User: The target is a spore coat protein from Alicyclobacillaceae.

Target sequence: MLEGCTMTPSEGHDVSIRGRKNIEVTGVSSVESFDVNQFSLITSGGPLAIRGTNLHMKHLDLEEGVVVIEGTLSSLDYTVDGKNSKKSLAKRLLR

Starting minibinder: SKKLREMEEFKEFLMEEMQKLQMVGVSKKEMKLLKKKARKEAKKILKELGDFDEEKAVKKVEEFMKKYENNKKFVGVFLQEMMVEISKLIKKAQ

This is the structural model for those sequences.
């Protein structure tokens, strides 16, 4: 199946994690915040928080929508469309 | 090529400065505004250079960072937009 699709001009969002230390994210339109413990990215798949330790930006190409982060990954958290502060509170209260 | 190598070195400089900055969270509303302003500044800097020159580009970025040293959010968004613009030039040069 590799023959038919080497790399279509991507409209998709993917996350590749290698050894919990190299995180490549595609479909990125901007970086909202970053430090050694967290990257907050806006992606075509939704807002994404990447948490860990010693996180550093290895590569950034916002024309291709690619961010490569090195460090130790702890978690990935997709937030619901836009900000979830108002609607998500209603959902949590149903618990 | 020499010009391509200079652009790659400038890109590395930008990434180092971003890592030193450790930008705090920027709200979505704030990001939209800062991104628009930062993009204009980034495009202006590269346009003023004419032919790309890493040393001149670094100097202009350093001047910008000094001018706005009390606004880490704006500096962070600016560095991000410089990365966008230099990446466009790198693609064009390939």
């Amino acid at each position: 199946m590799l023959e038919g699709c080497t790399m279509t001009p991507s409209e998709g969002h993917d996350v590749s994690i290698r050894g919990r230390k190299n995180i490549e994210v595609t479909g990125v339109s901007s970086v909202e915040s970053f430090d050694v413990n967290q990257f907050s990215l806006i992606t075509s798949g939704g807002p994404l928080a990447i948490r860990g330790t010693n996180l550093h930006m290895k590569h950034l190409d916002l024309e291709e929508g690619v961010v490569v982060i090195e460090g130790t990954l702890s978690s990935l958290d997709y937030t619901v469309d836009g900000k979830n502060s108002k609607k998500s509170l209603a959902k949590r209260l149903l618990r | 090529s020499k010009k391509l190598r200079e652009m790659e070195e400038f890109k590395e400089f930008l990434m180092e400065e971003m890592q030193k900055l450790q930008m705090v969270g920027v709200s979505k509303k704030e990001m939209k505004l800062l991104k628009k302003k930062a993009r204009k500044e980034a495009k202006k800097i590269l346009k003023e250079l004419g032919d790309f020159d890493e040393e001149k580009a670094v100097k202009k970025v350093e001047e910008f960072m000094k001018k706005y040293e009390n606004n880490k959010k704006f500096v962070g968004v600016f560095l991000q937009e410089m990365m966008v613009e230099i990446s466009k030039l790198i693609k064009k040069a390939q």

Nothing here is measured: all structures and effects on binding are a model's predictions.

Does the binder substitution K28F improve binding?

Advisor: No, it is predicted to weaken binding. K28, on binder helix 2, only grazes target E32 and P47, and with phenylalanine there the binder has no reliable placement. Losing a positive charge near E32 may matter, but such faint contacts explain little.

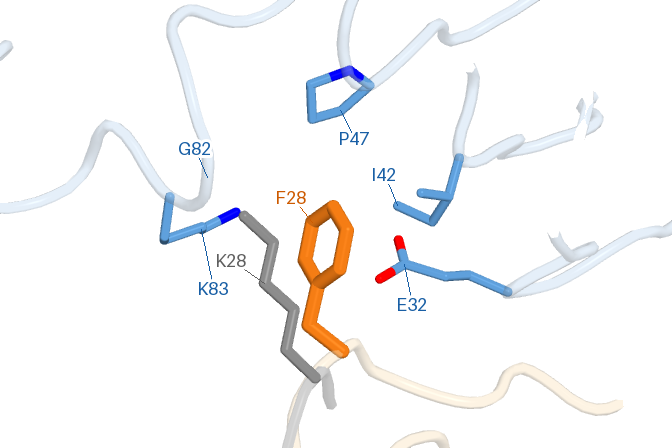
K28F overlaid on the baseline pose, with the old side chain gray, the new one orange and target residues, including E32, I42 and P47, blue. Each close-up shows one of several predicted models, with close polar atoms joined by dashes; the discussion ignores those that don't recur across predictions.

User: How does M23D change affinity?

Advisor: The model suggests it lowers it. M23, on helix 1, rests against target E32, S33 and F34 and shares a backbone hydrogen bond with F34. The variant has no convincing pose, plausibly because aspartate removes nonpolar packing and brings a negative charge toward E32.

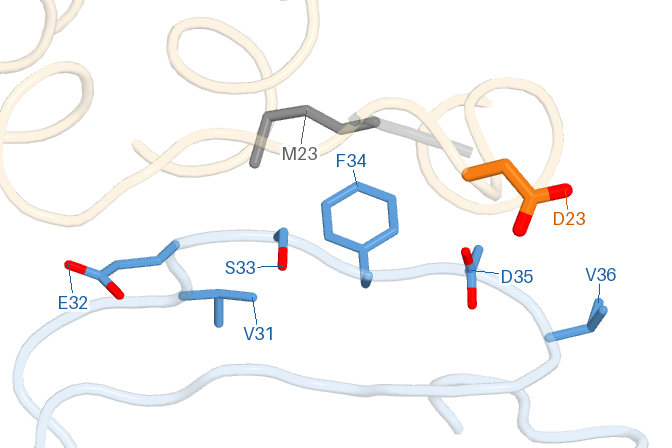
M23D overlaid on the baseline pose, beside target E32, S33 and F34.

User: How does M18E compare with the baseline?

Advisor: Its predicted affinity falls short. M18, on helix 1, sits against a hydrophobic patch formed by target F34, M57 and L60. With glutamate the docking becomes uncertain, probably because burying a charge there is costly.

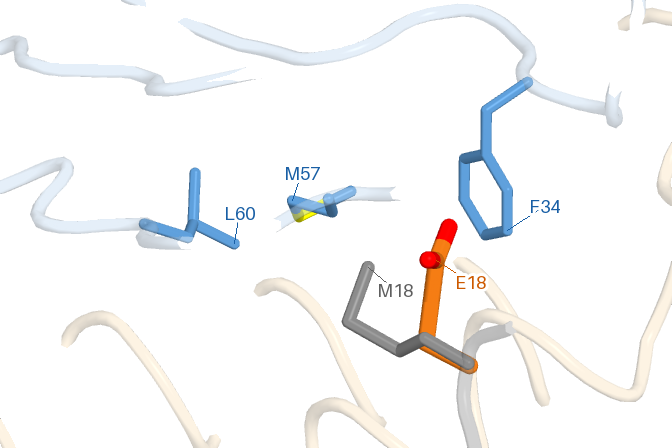
M18E overlaid on the baseline pose, with target F34, M57 and L60.

User: Give me a call on Q19D+Q22A+G25F+Q80S: keep, cut or indifferent?

Advisor: Cut; modelled binding worsens. Binder Q19 and Q80 hydrogen-bond to the backbones of target M57 and V31 respectively, while Q22 and G25 only brush the target. Shortening the two bonded glutamines could break those links, but with no dependable pose and four substitutions, none can be singled out.

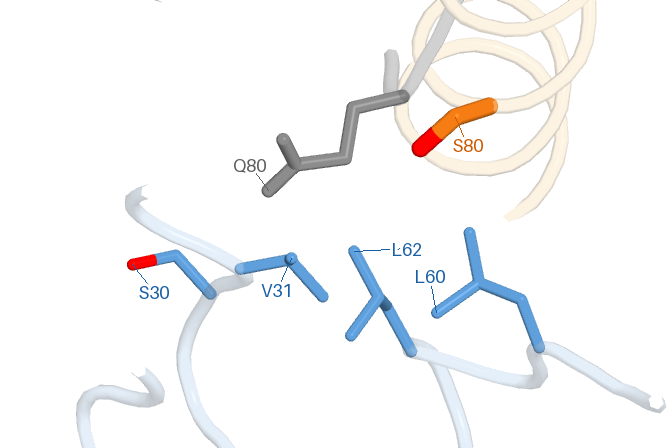
Q80S with target S30, V31, L60 and L62.

User: Does K28L+K35H+Q80H+K88R improve binding?

Advisor: No, the prediction is weaker binding. Binder K35 and Q80 bond to the target backbone at S29 and V31, K88 leans on target E63, and K28 is peripheral. The histidines may fail to reproduce those bonds, though the variant's placement is unresolved and any of the four could be responsible.

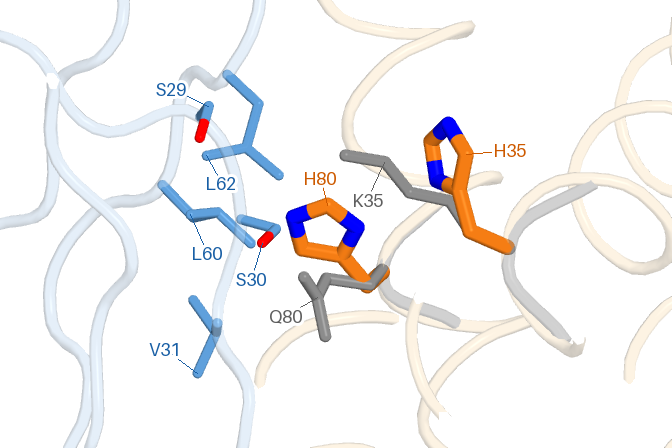
Q80H and K35H overlaid on the baseline pose, near target S29, V31 and L62.

User: What does K66E do to affinity?

Advisor: It probably leaves computed affinity unchanged, so the starting design remains the baseline. Neither residue at this helix 3 position makes lasting contact with the target, which likely explains why a charge reversal is tolerated. Elsewhere, binder M31 moves from target E32 to S30.

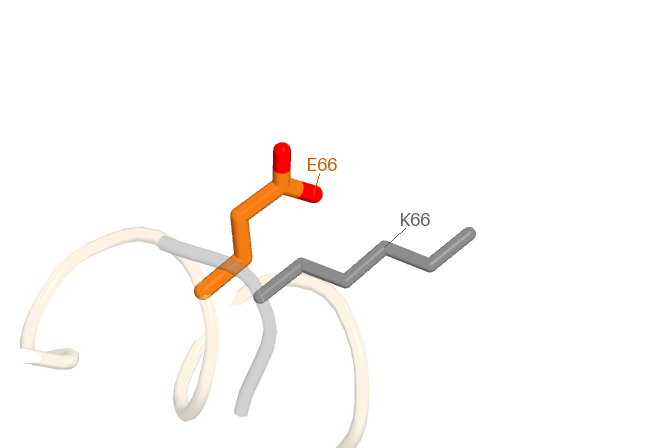
K66E, with no target residue close enough to draw.

User: How does Q19N measure up against the baseline?

Advisor: It is predicted to bind better and becomes the baseline. Asparagine keeps the packing on target H56 and the hydrogen bond to the M57 backbone, and adds packing on M57. The shorter amide may fit this strand more snugly, although binder K35 loses its bond to target S29.

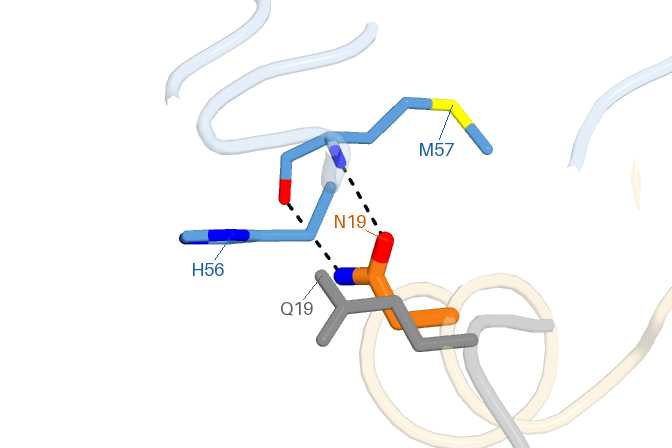
Q19N with target H56 and M57.

User: K28F on this new baseline: keep, cut or indifferent?

Advisor: Cut; predicted binding worsens. Where lysine skimmed target E32, phenylalanine lies against target I42, but binder M18 loses its packing on target F34 and M57. The new peripheral contact seems to come at the expense of the central patch.

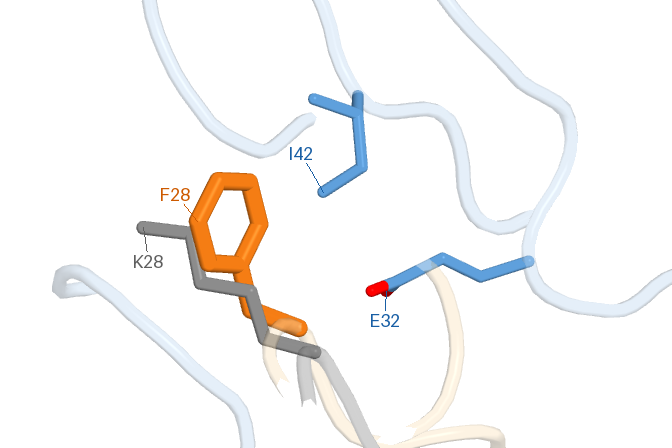
K28F with target E32 and I42.

User: Does M23P improve binding?

Advisor: No, modelled binding is far worse, with no credible pose. Binder M23 packs against target E32 and F34 and pairs with the F34 backbone. Proline lacks an amide hydrogen and restricts the chain, so it probably disrupts that pairing or distorts helix 1.

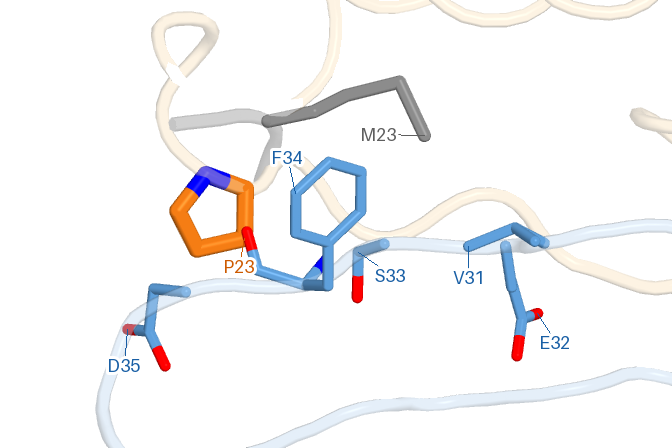
M23P with target E32, S33 and F34.

User: How does K11F change affinity?

Advisor: It is expected to lower it. K11, on helix 1, has no steady contact in this baseline, and phenylalanine only just reaches target L60. Meanwhile binder V84 and K88 lose their packing on target L62 and E63, and binder K91 loses its salt bridge to target E64. That loosening of helix 4 may explain the decline.

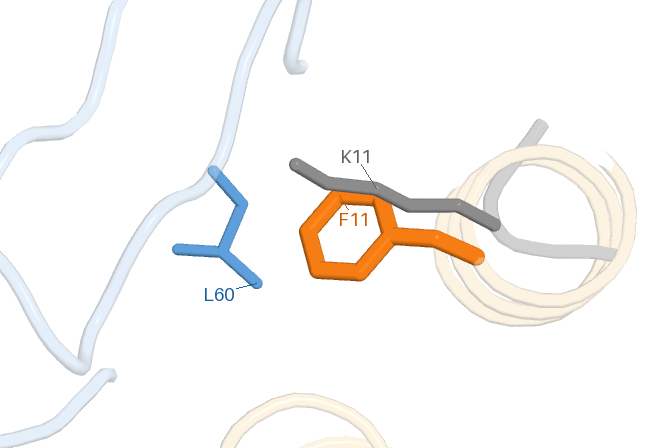
K11F with target L60.

User: How does M15T compare with the baseline?

Advisor: It matches it closely in predicted affinity and is not carried forward. M15, on helix 1, spans target M57, H59 and L60, whereas threonine reaches only M57. In this pose, that smaller footprint appears sufficient.

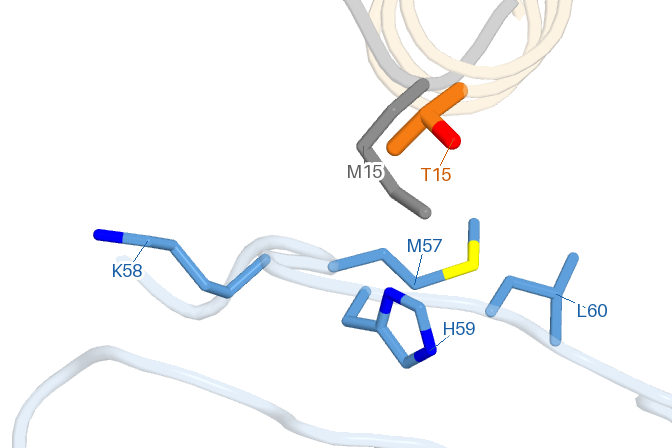
M15T with target M57, K58, H59 and L60.

User: What is your call on M18F?

Advisor: Keep; predicted binding improves greatly, making this the baseline. The ring packs against target F34 and M57, giving up L60, and the binder shifts. Binder K11 now hydrogen-bonds to the target L60 backbone, while V26, in a binder loop, packs on target F34 and takes over the backbone pairing from M23. Binder N19 and M23 also lose packing on target M57 and E32 respectively. A rigid aromatic ring plausibly suits the hydrophobic patch, though the gain may owe as much to the rearrangement.

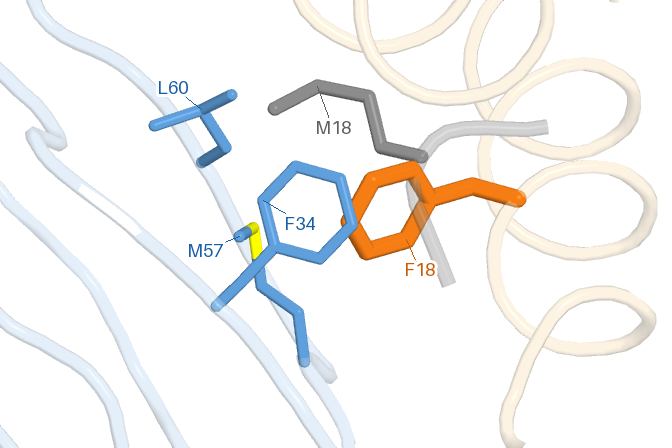
M18F with target F34, M57 and L60.

User: Does K11A improve binding?

Advisor: No, it makes computed binding much worse and leaves the pose uncertain. Alanine's side chain cannot make lysine's hydrogen bond to the target L60 backbone. A position that was idle before the shift now appears important.

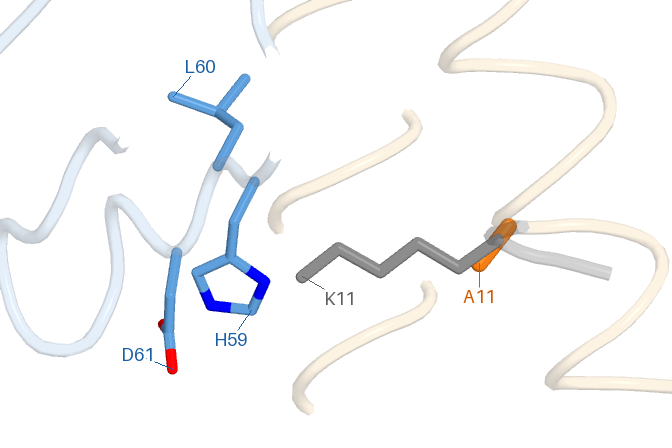
K11A with target H59, L60 and D61.

User: How does N19Q+K28F+K29R+K35R change affinity?

Advisor: It probably raises it, according to the model, and all four enter the baseline. Binder K35 hardly reached target S30 and V31, whereas R35 bonds to the V31 backbone and forms a salt bridge with target E32. F28 keeps lysine's packing on E32 but gives up its salt bridge. The restored Q19 holds the bond to target M57 while losing contact with H56, and binder position 29 has no lasting contact either way.

This step isolates none of the four. K28F was unfavorable alone on two earlier baselines, so it may suit the shifted pose or simply be offset by its companions.

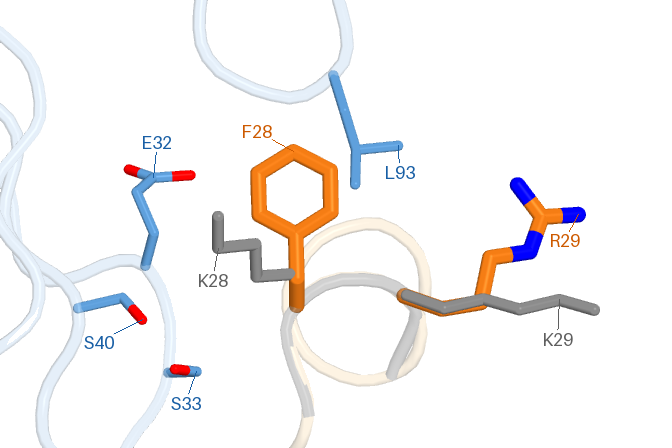
K28F and K29R with target E32, S33, S40 and L93.

User: How does K88E compare with that baseline?

Advisor: It falls far short in predicted affinity. K88, on helix 4, lies against target E63, and glutamate keeps no stable contact. Repulsion from the acidic target loop carrying E63 and E64 is a likely cause.

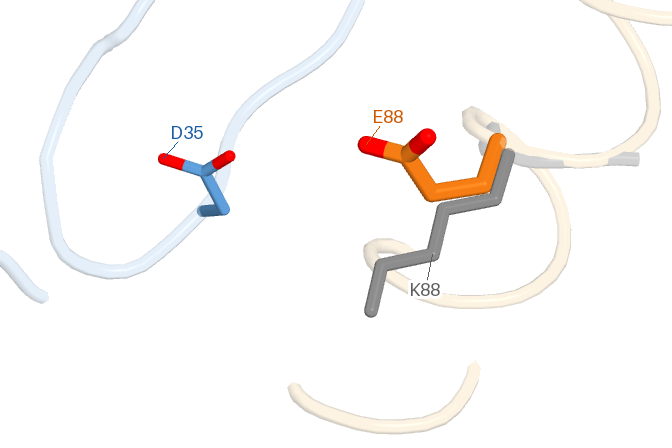
K88E with target D35, the baseline binder overlaid on the variant's pose.

User: Keep, cut or indifferent for Q19K+Q22A+S87I+K91N?

Advisor: Cut; modelled binding worsens sharply, and no trustworthy pose emerges. In the baseline, binder Q19 bonds to the target M57 backbone, and Q22 bonds to the target backbone at L55 and M57 while resting on H56. Binder K91 packs on target E63 and pairs with E64, and S87 only skims the target. Losing the glutamine bonds or the salt bridge could each hurt, but their effects cannot be separated.

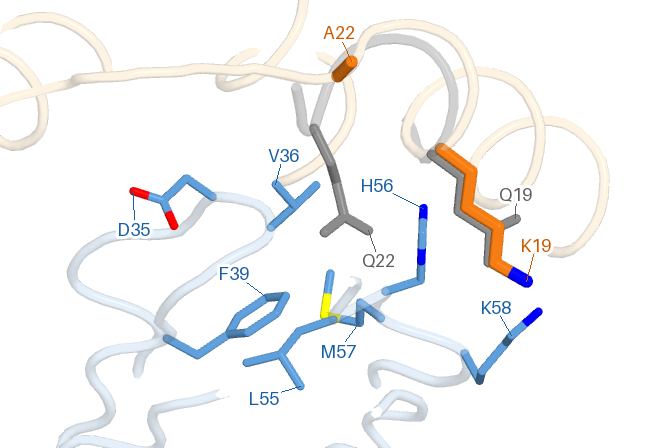
Q22A and Q19K overlaid on the baseline pose, near target L55, H56 and M57.

User: Does R35Y improve binding?

Advisor: No, predicted binding is far weaker, with no settled placement. R35, on helix 2, engages both the backbone of target V31 and the charge of E32. Tyrosine is neutral and stiffer, so it cannot form the salt bridge and may fit poorly.

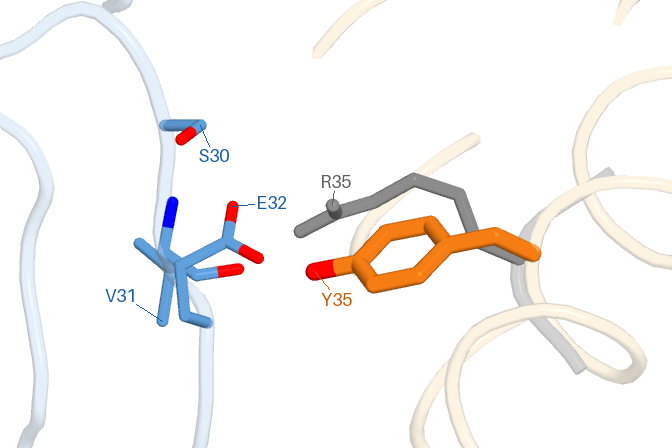
R35Y overlaid on the baseline pose, with target S30, V31 and E32.

User: What does R35K do to affinity?

Advisor: Computed affinity is about unchanged, so R35 stays. Lysine keeps the bond to target V31 and the salt bridge with E32, and adds a hydrogen bond to target S30. A long, positive side chain seems to be what matters, which also suggests that K35R alone does not explain the earlier combined gain.

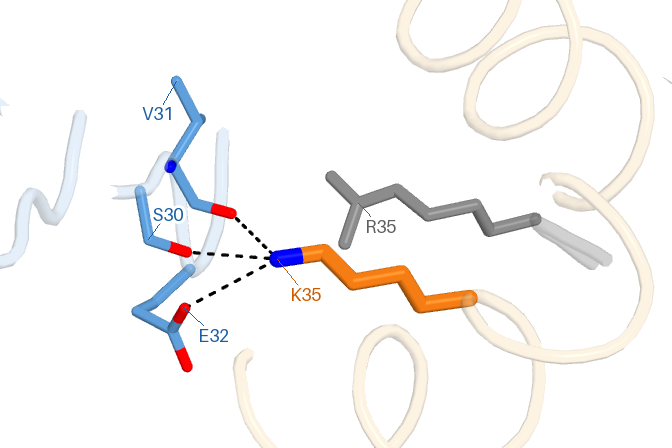
R35K with target S30, V31 and E32.

User: How does M15A compare with the baseline?

Advisor: Its expected affinity is much lower. Binder M15 lies along target M57, K58 and H59, and with alanine the model cannot place the binder reliably. A lone methyl may be too small to cover that strand. Threonine was tolerated, but before the pose shifted, so size and context could both contribute.

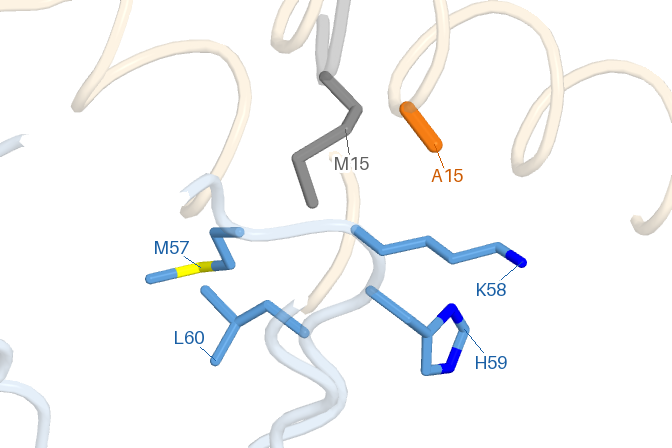
M15A with target M57, K58, H59 and L60.

User: Which design is best overall, and what does this target want from a binder?

Advisor: The best carries M18F+K28F+K29R+K35R, with position 19 back at glutamine. It is predicted to bind far better than the start, with a confidently modelled interface.

Its sequence: SKKLREMEEFKEFLMEEFQKLQMVGVSFREMKLLRKKARKEAKKILKELGDFDEEKAVKKVEEFMKKYENNKKFVGVFLQEMMVEISKLIKKAQ

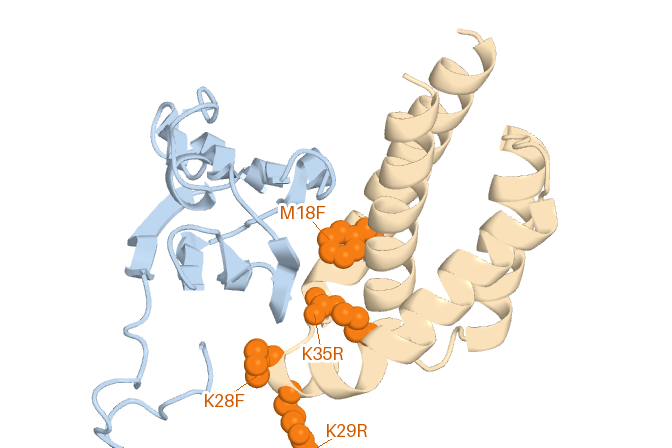
The whole final complex, with the target pale blue, the binder pale orange and side chains that differ from the start as orange spheres.

The predictions favor a hydrophobic center: an aromatic ring at binder position 18 against target F34 and M57, supported by a side chain larger than alanine at 15. Binder M83 and V84 cover target L60 and L62, though neither was varied.

Around that center they favor hydrogen bonds to the target's backbone, from binder K11 to L60, from amide side chains at 19 and 22 to the L55 to M57 stretch, and from the V26 backbone to F34. They also favor positive charges facing the target's acids: arginine or lysine at 35 for E32, and lysines at 88 and 91 for E63 and E64. The evidence for 22 and 91 comes only from contacts and combined substitutions.

They disfavor acidic residues at binder positions 18, 23 and 88, proline at 23, tyrosine at 35, alanine at 11 or 15, and added bulk at the rim when it pulls established contacts apart.